# A nanobody against a Por secretion sorting domain

A phenylalanine stood out among the valines and lysines of the site, its aromatic ring carried on a strand just ahead of a largely hydrophobic loop. The target was the Por secretion system C-terminal sorting domain-containing protein of Flavobacterium terrae, and the binder was a nanobody. All structures and binding effects described here came from computation, not measurement.

Target sequence: MDTVTFSYNTLSTSQNQIAGLKLYPNPVKEVLHIESNNTSEKSIELFNVLGKSVYKGKTINNSVNLSNVNKGVYVVKITEEEKTVTRKIVIN

Starting nanobody: QVQLQESGGGLVQPGGSLRLSCAASGDFSEALEEGWYRQSPGKQRELVATITIDGSTNHVYSVKGRFTISRENAKNAWYLQMNSLKPEDTGVYYCHARFVGGRSSWGQGTQVTVSS

This is the structural model for those sequences.
């Protein structure tokens, strides 16, 4: 089965540490919005399918610019106030 | 920590079919690639097939056209459909997952025996 679709219906408790976390749009073209119930700055890191880190940045106005990141599927680690969670996104 | 459990192995005649399943428990959120490996008697463990987070698959030449890896993301499970089995496919099959940071997890293995 070929799929680029992610299931979000089951996350471990450790992946719910950042209340109200939303990443949008997904798929994303250039600007990824990263919001939560907390207005604190968030750090994000993207990893490609090989496990290589291809982007590190901090949010400005609840967003990061991903225009220089190649199209594809990525694991995204988001850190807010020492709480780290992981999501998956598609850049297209 | 992530734990993997295989199922579906057994004894089958040449030309037969089996479907292996791997179920993952624990935090699977950082997974990048799932796979199946096998170890024949007297040989080292070898890759059989992989599927990456983007859905791309890879099968070693000896199983192309006969084996198909697939994944069910909602269940953190992946499968190996094995058709047209040959005696040389006999071995212990292990499921495997690779994670961000270079970490891996292995299942305990399930025996597949192809014999008349």
């Amino acid at each position: 089965m070929d799929t680029v679709t992610f299931s979000y219906n089951t996350l471990s408790t450790s992946q719910n540490q950042i209340a109200g976390l939303k990443l949008y749009p997904n798929p994303v073209k250039e600007v990824l919005h990263i919001e939560s119930n907390n207005t604190s700055e968030k750090s994000i890191e993207l990893f490609n399918v090989l496990g290589k880190s291809v982007y590190k940045g901090k949010t400005i106005n609840n967003s990061v610019n991903l225009s220089n990141v190649n199209k594809g599927v990525y694991v995204v680690k988001i850190t807010e106030e020492e709480k780290t969670v992981t999501r998956k996104i598609v850049i297209n | 920590q992530v734990q993997l459990q295989e199922s579906g192995g057994g004894l089958v005649q040449p030309g037969g079919s089996l479907r292996l399943s791997c179920a993952a428990s624990g935090d699977f959120s950082e997974a990048l690639e799932e796979g199946w490996y096998r170890q024949s008697p007297g040989k080292q463990r070898e890759l059989v097939a992989t599927i990456t987070i983007d859905g791309s698959t890879n099968h070693v030449y000896s199983v192309k056209g006969r084996f198909t890896i697939s994944r069910e993301n909602a269940k953190n499970a992946w499968y190996l459909q094995m058709n047209s089995l040959k005696p040389e496919d006999t071995g212990v099959y292990y499921c495997h997952a690779r994670f961000v940071g270079g970490r891996s997890s292995w299942g305990q293995g399930t025996q597949v025996t192809v014999s008349s």

Residues were numbered sequentially along each chain, without an antibody numbering scheme. The phenylalanine was the target's F47, which shared the strands of the site with E45, V73, V75, K77, T86, R87 and K88, while S14, Q15 and V49 lay in loops. Each candidate carried one mutation in the nanobody and was compared with the working design, the best found up to that point.

## CDR1 along the target's strands

The first mutation was E30I, in CDR1. The original glutamate lay against the target's K77 and T86 and formed a salt bridge with K77. Predicted affinity was essentially unchanged, and the starting design was kept. In a shifted pose, the isoleucine rested on the target's V75, T86 and R87 and made a backbone hydrogen bond to T86, while the binder's D27 and S29 lost their hydrogen bonds to Q15. The new packing may have offset the lost polar interactions.

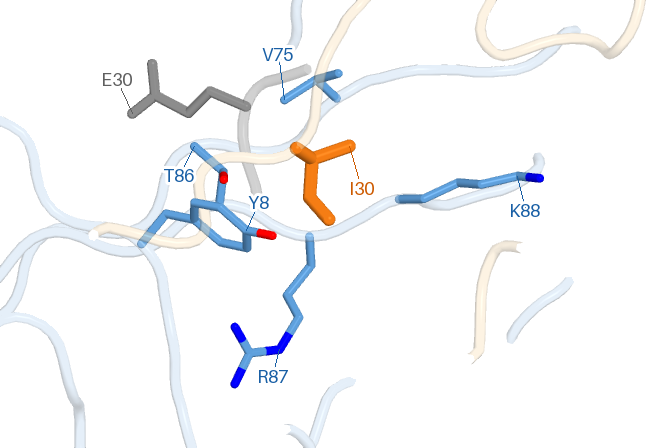
E30I near the target's V75, T86 and R87, with the old binder laid onto the new pose, the old side chain gray, the new one orange and target residues blue. These views use one predicted model apiece and draw its polar contacts as dashes; only those that persist from model to model count as bonds in the text.

L32I altered a CDR1 leucine that sat against the target's V75. This candidate was predicted to bind far worse, and no reliable pose emerged. Isoleucine is about as hydrophobic as leucine but branches closer to the backbone, so the position probably depended on shape as well as nonpolar character.

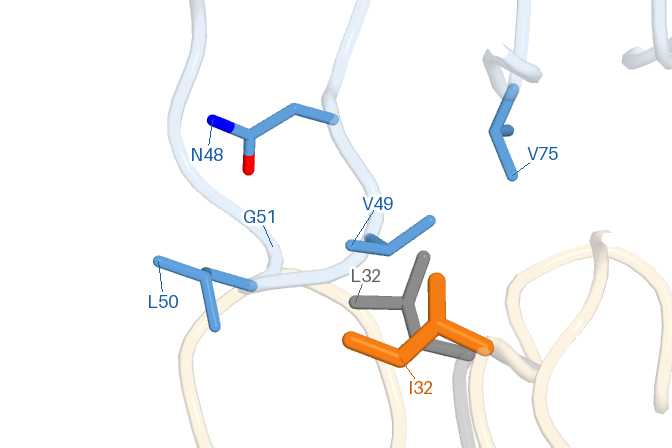
L32I beside the target's V49, G51 and V75.

## CDR2 and the valine patch

In CDR2, I51F replaced an isoleucine that had no persistent contact with the target. The result was a poorer predicted binder. The phenylalanine found no steady partner either, but the pose moved, breaking the hydrogen bonds from the binder's D27 to the target's S14 and Q15, and from its S29 to Q15. The larger side chain may have acted indirectly, by disturbing the nanobody's own packing.

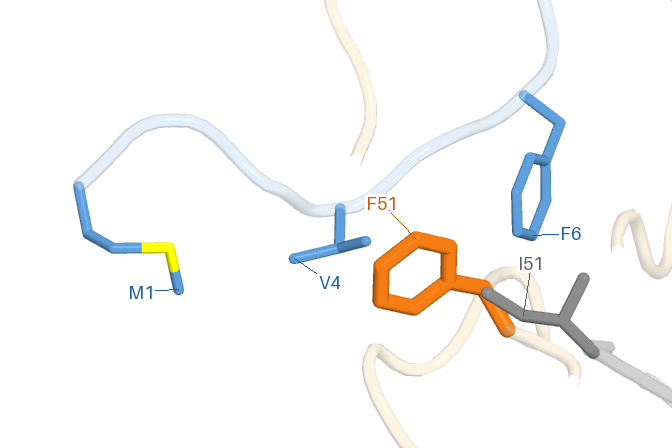
I51F with the target's M1, V4 and F6.

Two positions along, the binder's I53 nestled against the target's V49 and V73. The mutation I53Y was expected to reduce affinity sharply. The candidate could not be placed on the target with confidence, so any explanation was tentative, but a rigid phenolic ring may have been too large for the space beside these valines.

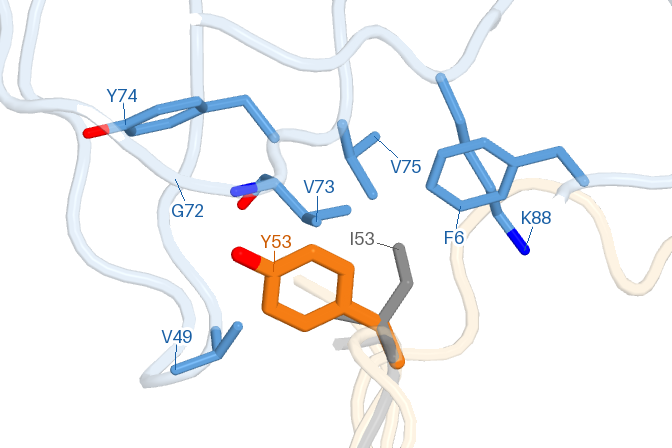
I53Y, laid onto the earlier design's pose, among the target's V49, V73, Y74, V75 and K88.

## CDR1 beside Q15 and T86

The binder's S29 hydrogen-bonded to the target's Q15 and lay against both Q15 and T86. With S29D, predicted binding stayed about level, and serine was retained. The aspartate only grazed T86, and the pose shifted. The binder's E30 gave up its salt bridge with K77 for a backbone hydrogen bond to T86 and contact with R87, its L32 reached the target's G51, and its D27 lost the bond to Q15. These gains and losses appeared to cancel.

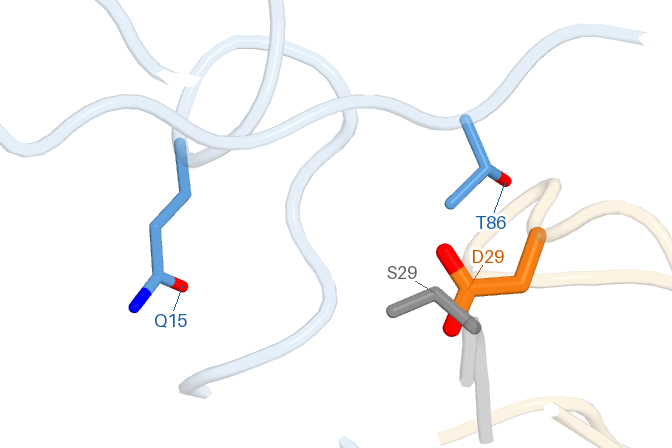
S29D with the target's Q15 and T86.

S29E exchanged the same serine, with its hold on Q15 and T86, for the longer acidic residue. It was predicted to bind far better and became the working design. The glutamate itself merely brushed T86. As the pose shifted, the binder's D27 again lost Q15 and its E30 again left K77 for R87 and a backbone bond to T86, but this time E30 also settled on the target's V75. That extra packing may have helped. Still, aspartate had produced a very similar rearrangement without benefit, so the contacts did not fully explain the size of the gain.

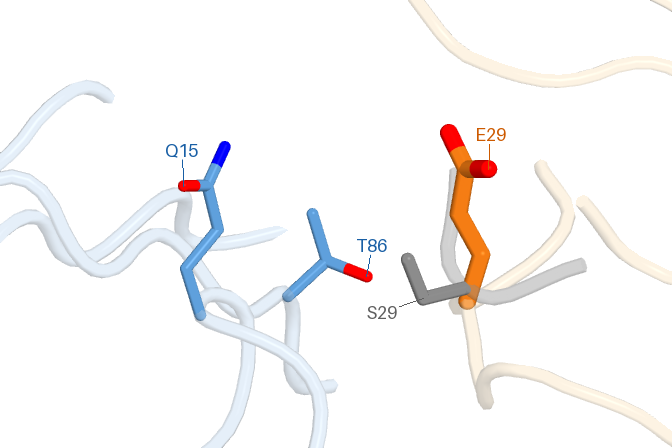
S29E with the target's Q15 and T86.

## CDR2 between the valines and K88

In the new pose, the binder's I53 touched the target's V49, V73 and K88 and made a backbone hydrogen bond to K88. I53F gave a much poorer predicted binder. The ring kept those contacts and spread onto N48, Y74 and V75, but the pose moved, separating the binder's L32 from V49 and its V100 from V75. The aromatic side chain seemed to win its broader footprint at the expense of other parts of the interface.

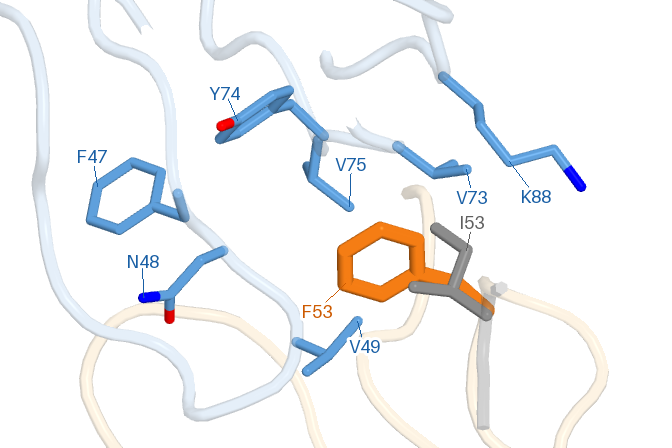
I53F among the target's N48, V49, V73, Y74, V75 and K88.

I53Q put a flexible amide in place of the isoleucine lying on V49, V73 and K88. A large fall in affinity was predicted. The glutamine touched only K88, and a hydrogen bond gained between the binder's R98 and the backbone of the target's V49 did not make up the difference. A polar group was presumably a poor partner for the valines, which offer no side-chain hydrogen bonds to replace those it makes with water.

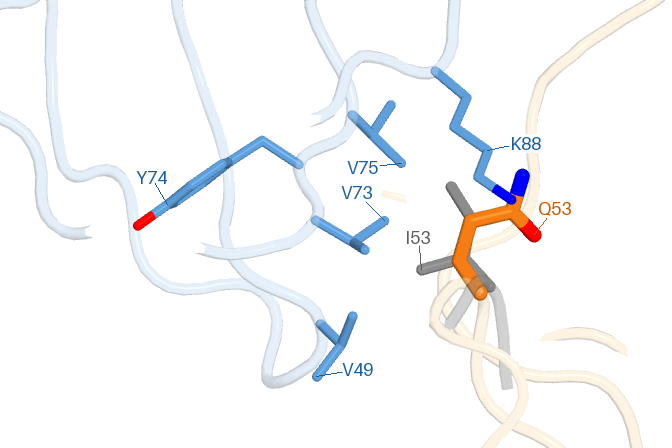
I53Q near the target's V49, V73 and K88.

## The margins of the interface

S56T added a methyl group to a CDR2 serine with no lasting target contact. The candidate was predicted to bind about as well as the working design and was not adopted. Threonine also stayed clear of the target, as fitted a conservative change outside the contact surface.

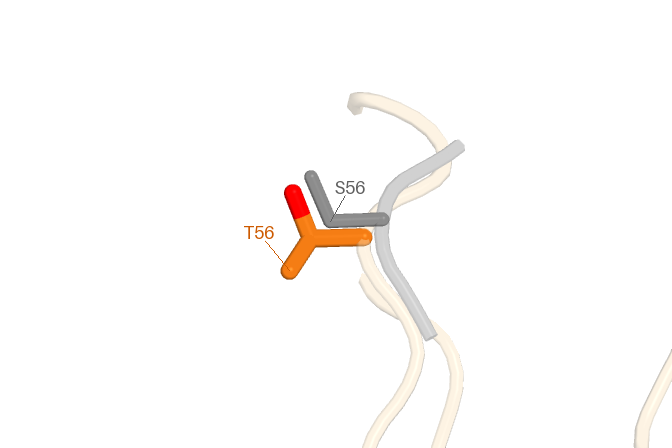
S56T, with no target residue close enough to be drawn.

At the start of CDR1, G26N replaced a glycine that only skimmed the target's Y8. This mutation was expected to reduce affinity. The asparagine made no steady contact, although the binder's E29 now rested on the target's T86. The contacts offered no clear cause, but glycine's backbone freedom may have suited the loop.

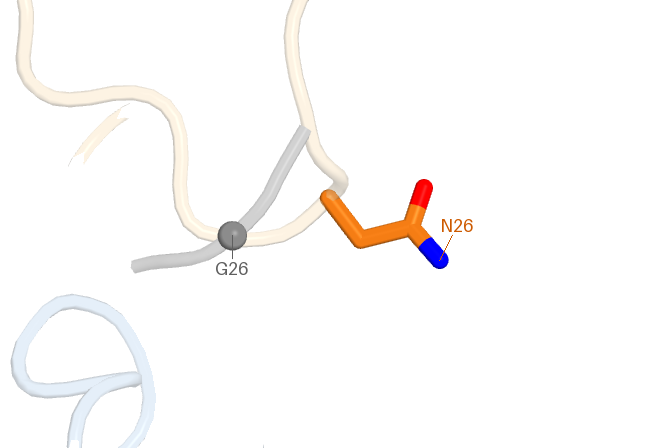
G26N, with the old binder laid onto the new pose and no target residue close enough to be drawn.

## The hydrophobic surface from F47 to V73

In CDR3, the binder's V100 lay across the target's F47 and V75. The V100S candidate was predicted to bind worse. Serine still touched F47 but no longer reached V75. Elsewhere, the binder's L32 lost the target's G51, and its R98 gained a hydrogen bond to the V49 backbone. The small, polar side chain probably covered this nonpolar surface less well than valine had.

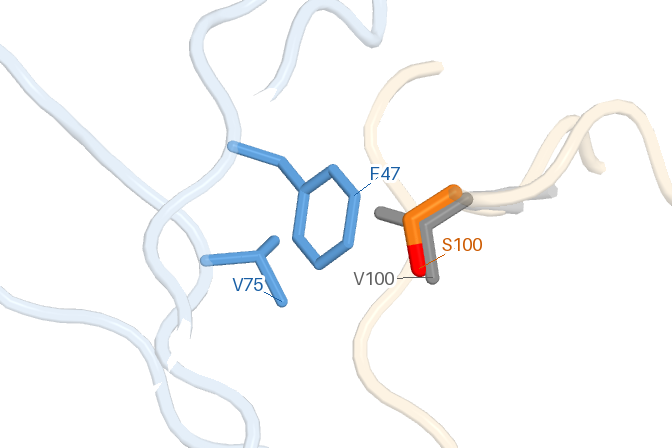
V100S against the target's F47 and V75.

I53E introduced a negative charge where the CDR2 isoleucine met the target's V49, V73 and K88. It was a far poorer predicted binder, with no dependable pose. Although a lysine was nearby, any attraction to it was probably outweighed by the cost of stripping water from a carboxylate beside the valines.

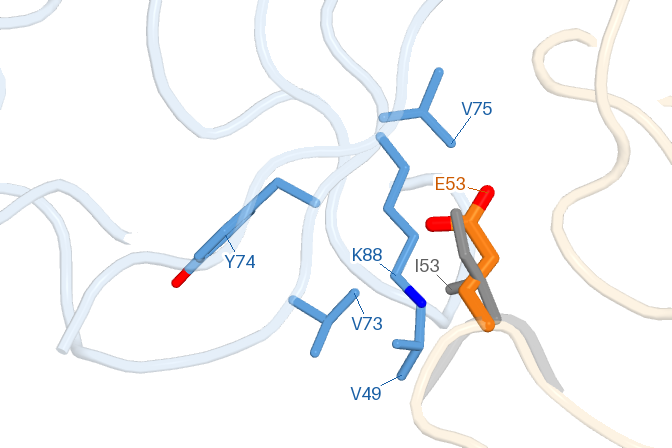
I53E, laid onto the earlier design's pose, near the target's V49, V73 and K88.

G101E gave a side chain to a CDR3 glycine that had no regular contact with the target. The mutation was expected to enhance affinity and was carried forward alongside S29E. The glutamate lay against the target's F47 and K77 and formed a salt bridge with K77, the lysine that the binder's E30 had left earlier. It also came close to the like charge of the target's E45. Packing its methylene groups near the ring and pairing its carboxylate with the lysine apparently outweighed that repulsion.

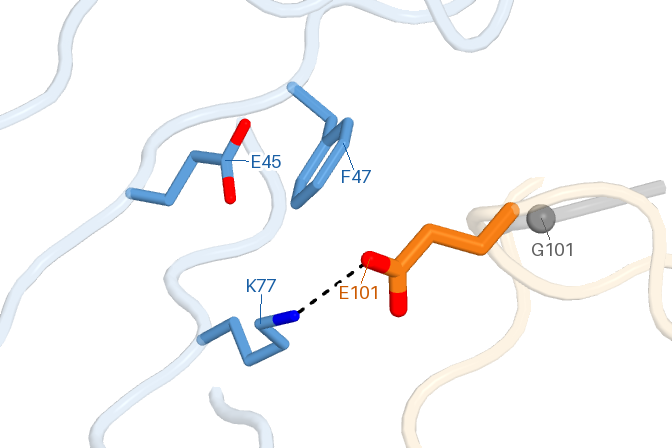
G101E with the target's E45, F47 and K77.

## CDR1 against V75 and the T86 strand

The binder's E30 now stretched across the target's V75, T86, R87 and K88, with its backbone hydrogen-bonded to T86. Shortening it by one methylene, in E30D, was expected to reduce affinity greatly. Aspartate kept the T86 bond and the R87 contact and added a hydrogen bond to the K88 backbone. However, it no longer packed against V75 or K88, and the binder's L32 came away from the target's V49. Since the charge was unchanged, reach and nonpolar contact were the likelier causes.

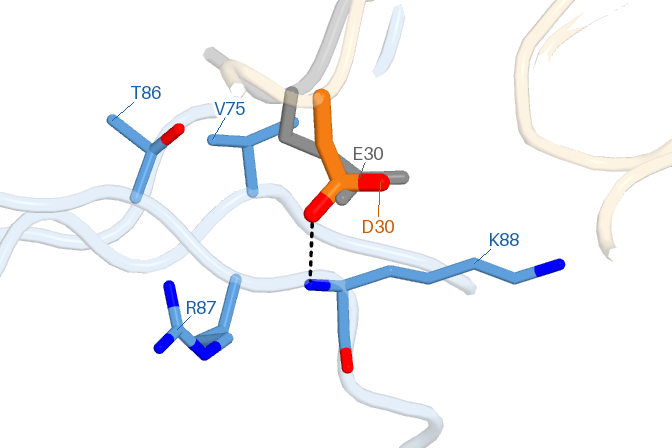
E30D with the target's V75, T86, R87 and K88.

E30R reversed the charge of the same glutamate spanning V75 and the T86 strand. This candidate was predicted to bind worse. In a shifted pose, arginine preserved the backbone bond to T86 and contact with R87, but lost V75 and K88. A positive charge may have been unwelcome near R87 and K88. Both aspartate and arginine had left V75, whereas the isoleucine tolerated in the starting design had touched it, suggesting that this contact mattered.

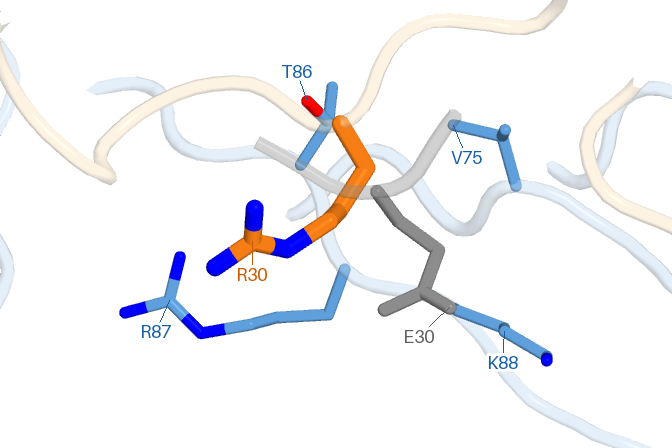
E30R with the target's V75, T86, R87 and K88.

Next in CDR1, A31L enlarged an alanine that made only glancing contact with the target's V75. It proved a poorer predicted binder. The leucine had no stable target contact, and the pose shifted. The binder's R98 gained a hydrogen bond to the V49 backbone, and its framework residue R71 moved away from the like charge of the target's K88. Both changes looked favorable, so the contacts left the loss unexplained.

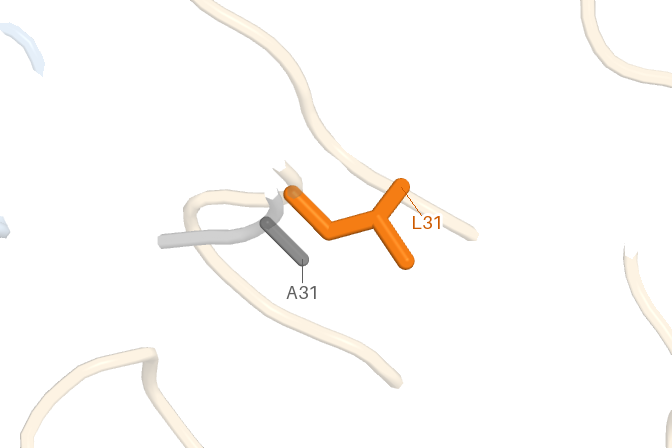
A31L, with no target residue close enough to be drawn.

## CDR2 at V49 and V73

I53Y was tested again, now with both added glutamates present and the isoleucine resting on the target's V49, V73 and K88. It was predicted to bind much worse. This time there was a pose to inspect. The tyrosine hydrogen-bonded to the backbones of the target's F47, V49 and V73, bonded to K88 through its own backbone, and touched N48, V49, V73, Y74 and V75. The binder's T52 gained contact with V49, but its L32 and D54 both lost it. As with phenylalanine, the ring seemed to crowd out its neighbors, and a wealth of contacts did not amount to a better predicted fit.

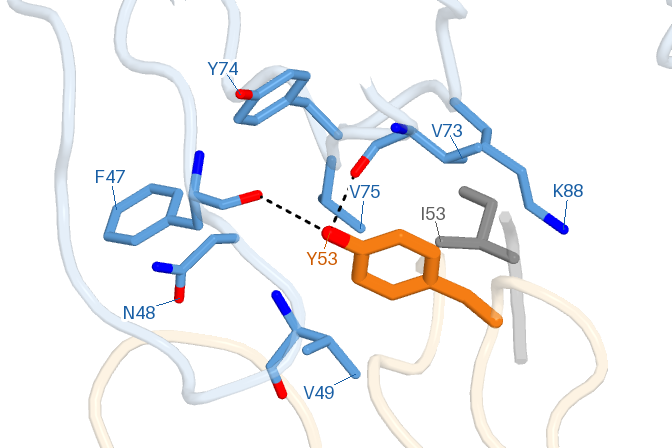
I53Y among the target's F47, N48, V49, V73, Y74, V75 and K88.

I53K placed a long, positively charged side chain on the isoleucine's site at V49, V73 and K88. A steep drop in affinity was expected, and no trustworthy pose was obtained. Burying a charge against the valines was probably costly, as with glutamate, and the target's K88 may have added repulsion.

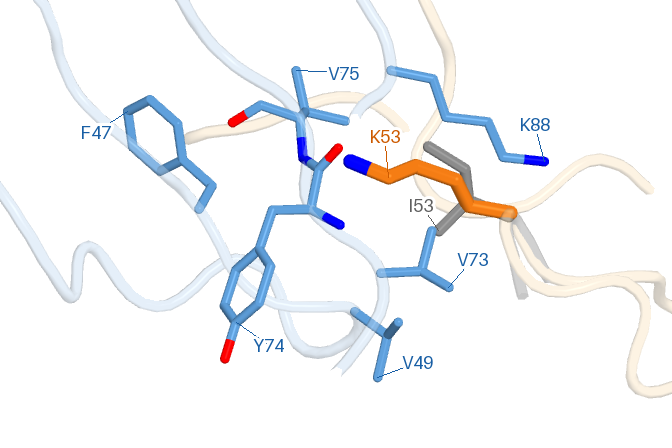
I53K, laid onto the earlier design's pose, near the target's V49, V73 and K88.

I53V trimmed one carbon from the isoleucine that contacted those same three target residues. Predicted affinity hardly changed, and isoleucine stayed. Valine maintained contact with V49, V73 and K88 and also touched V75, although the binder's L32 lost V49. Its tolerance suggested that a compact, branched hydrocarbon was what the patch required.

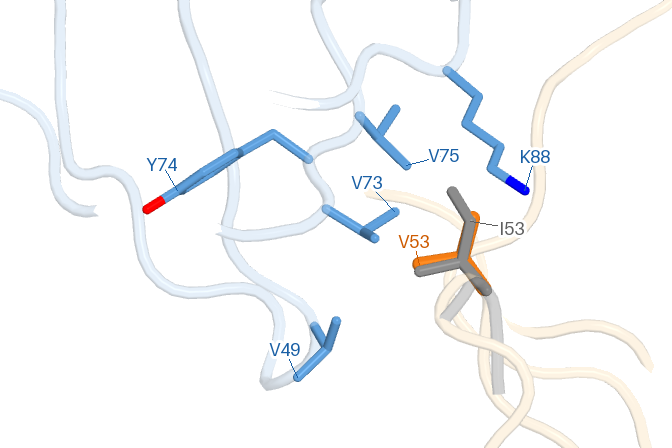
I53V among the target's V49, V73, V75 and K88.

## The assembled interface

The best design overall combined S29E and G101E. It was predicted to bind far better than the starting nanobody, and its interface was modelled with confidence.

Final nanobody: QVQLQESGGGLVQPGGSLRLSCAASGDFEEALEEGWYRQSPGKQRELVATITIDGSTNHVYSVKGRFTISRENAKNAWYLQMNSLKPEDTGVYYCHARFVEGRSSWGQGTQVTVSS

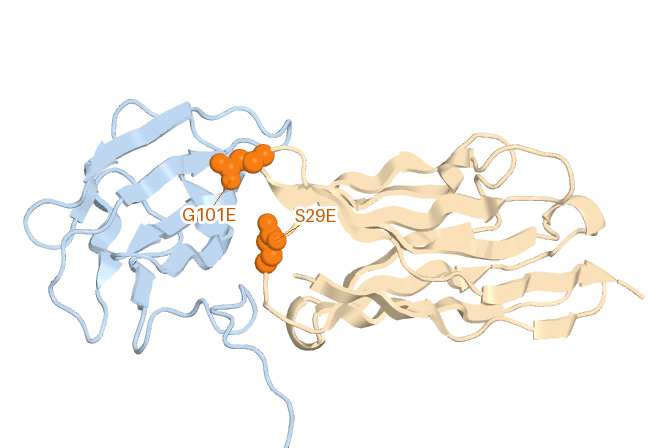
The whole final complex, with the target pale blue, the binder pale orange and the side chains that differ from the start shown as orange spheres.

The predictions favored close-fitting aliphatic side chains over the target's hydrophobic surface. On the binder, this meant leucine at position 32 against V49 and V75, isoleucine or valine at 53 against V49 and V73, and valine at 100 against F47 and V75. The binder's D54 also lay on V49 and V73, but was never varied.

Around this center, the predictions favored glutamates. The binder's E30 reached from V75 to the T86 strand, E101 paired with K77 beside F47, and E29 brought a large predicted gain despite scarcely touching the target. Aspartate did not match glutamate at either 29 or 30.

The choices to avoid, on these predictions, were aromatic, polar or charged residues at 53, isoleucine at 32, serine at 100, and aspartate or arginine at 30. The larger side chains tried at 26, 31 and 51 also lowered predicted affinity without gaining steady contacts of their own. Overall, the models favored side chains that fitted the valine-rich surface without displacing their neighbors, even over those that touched more of the target.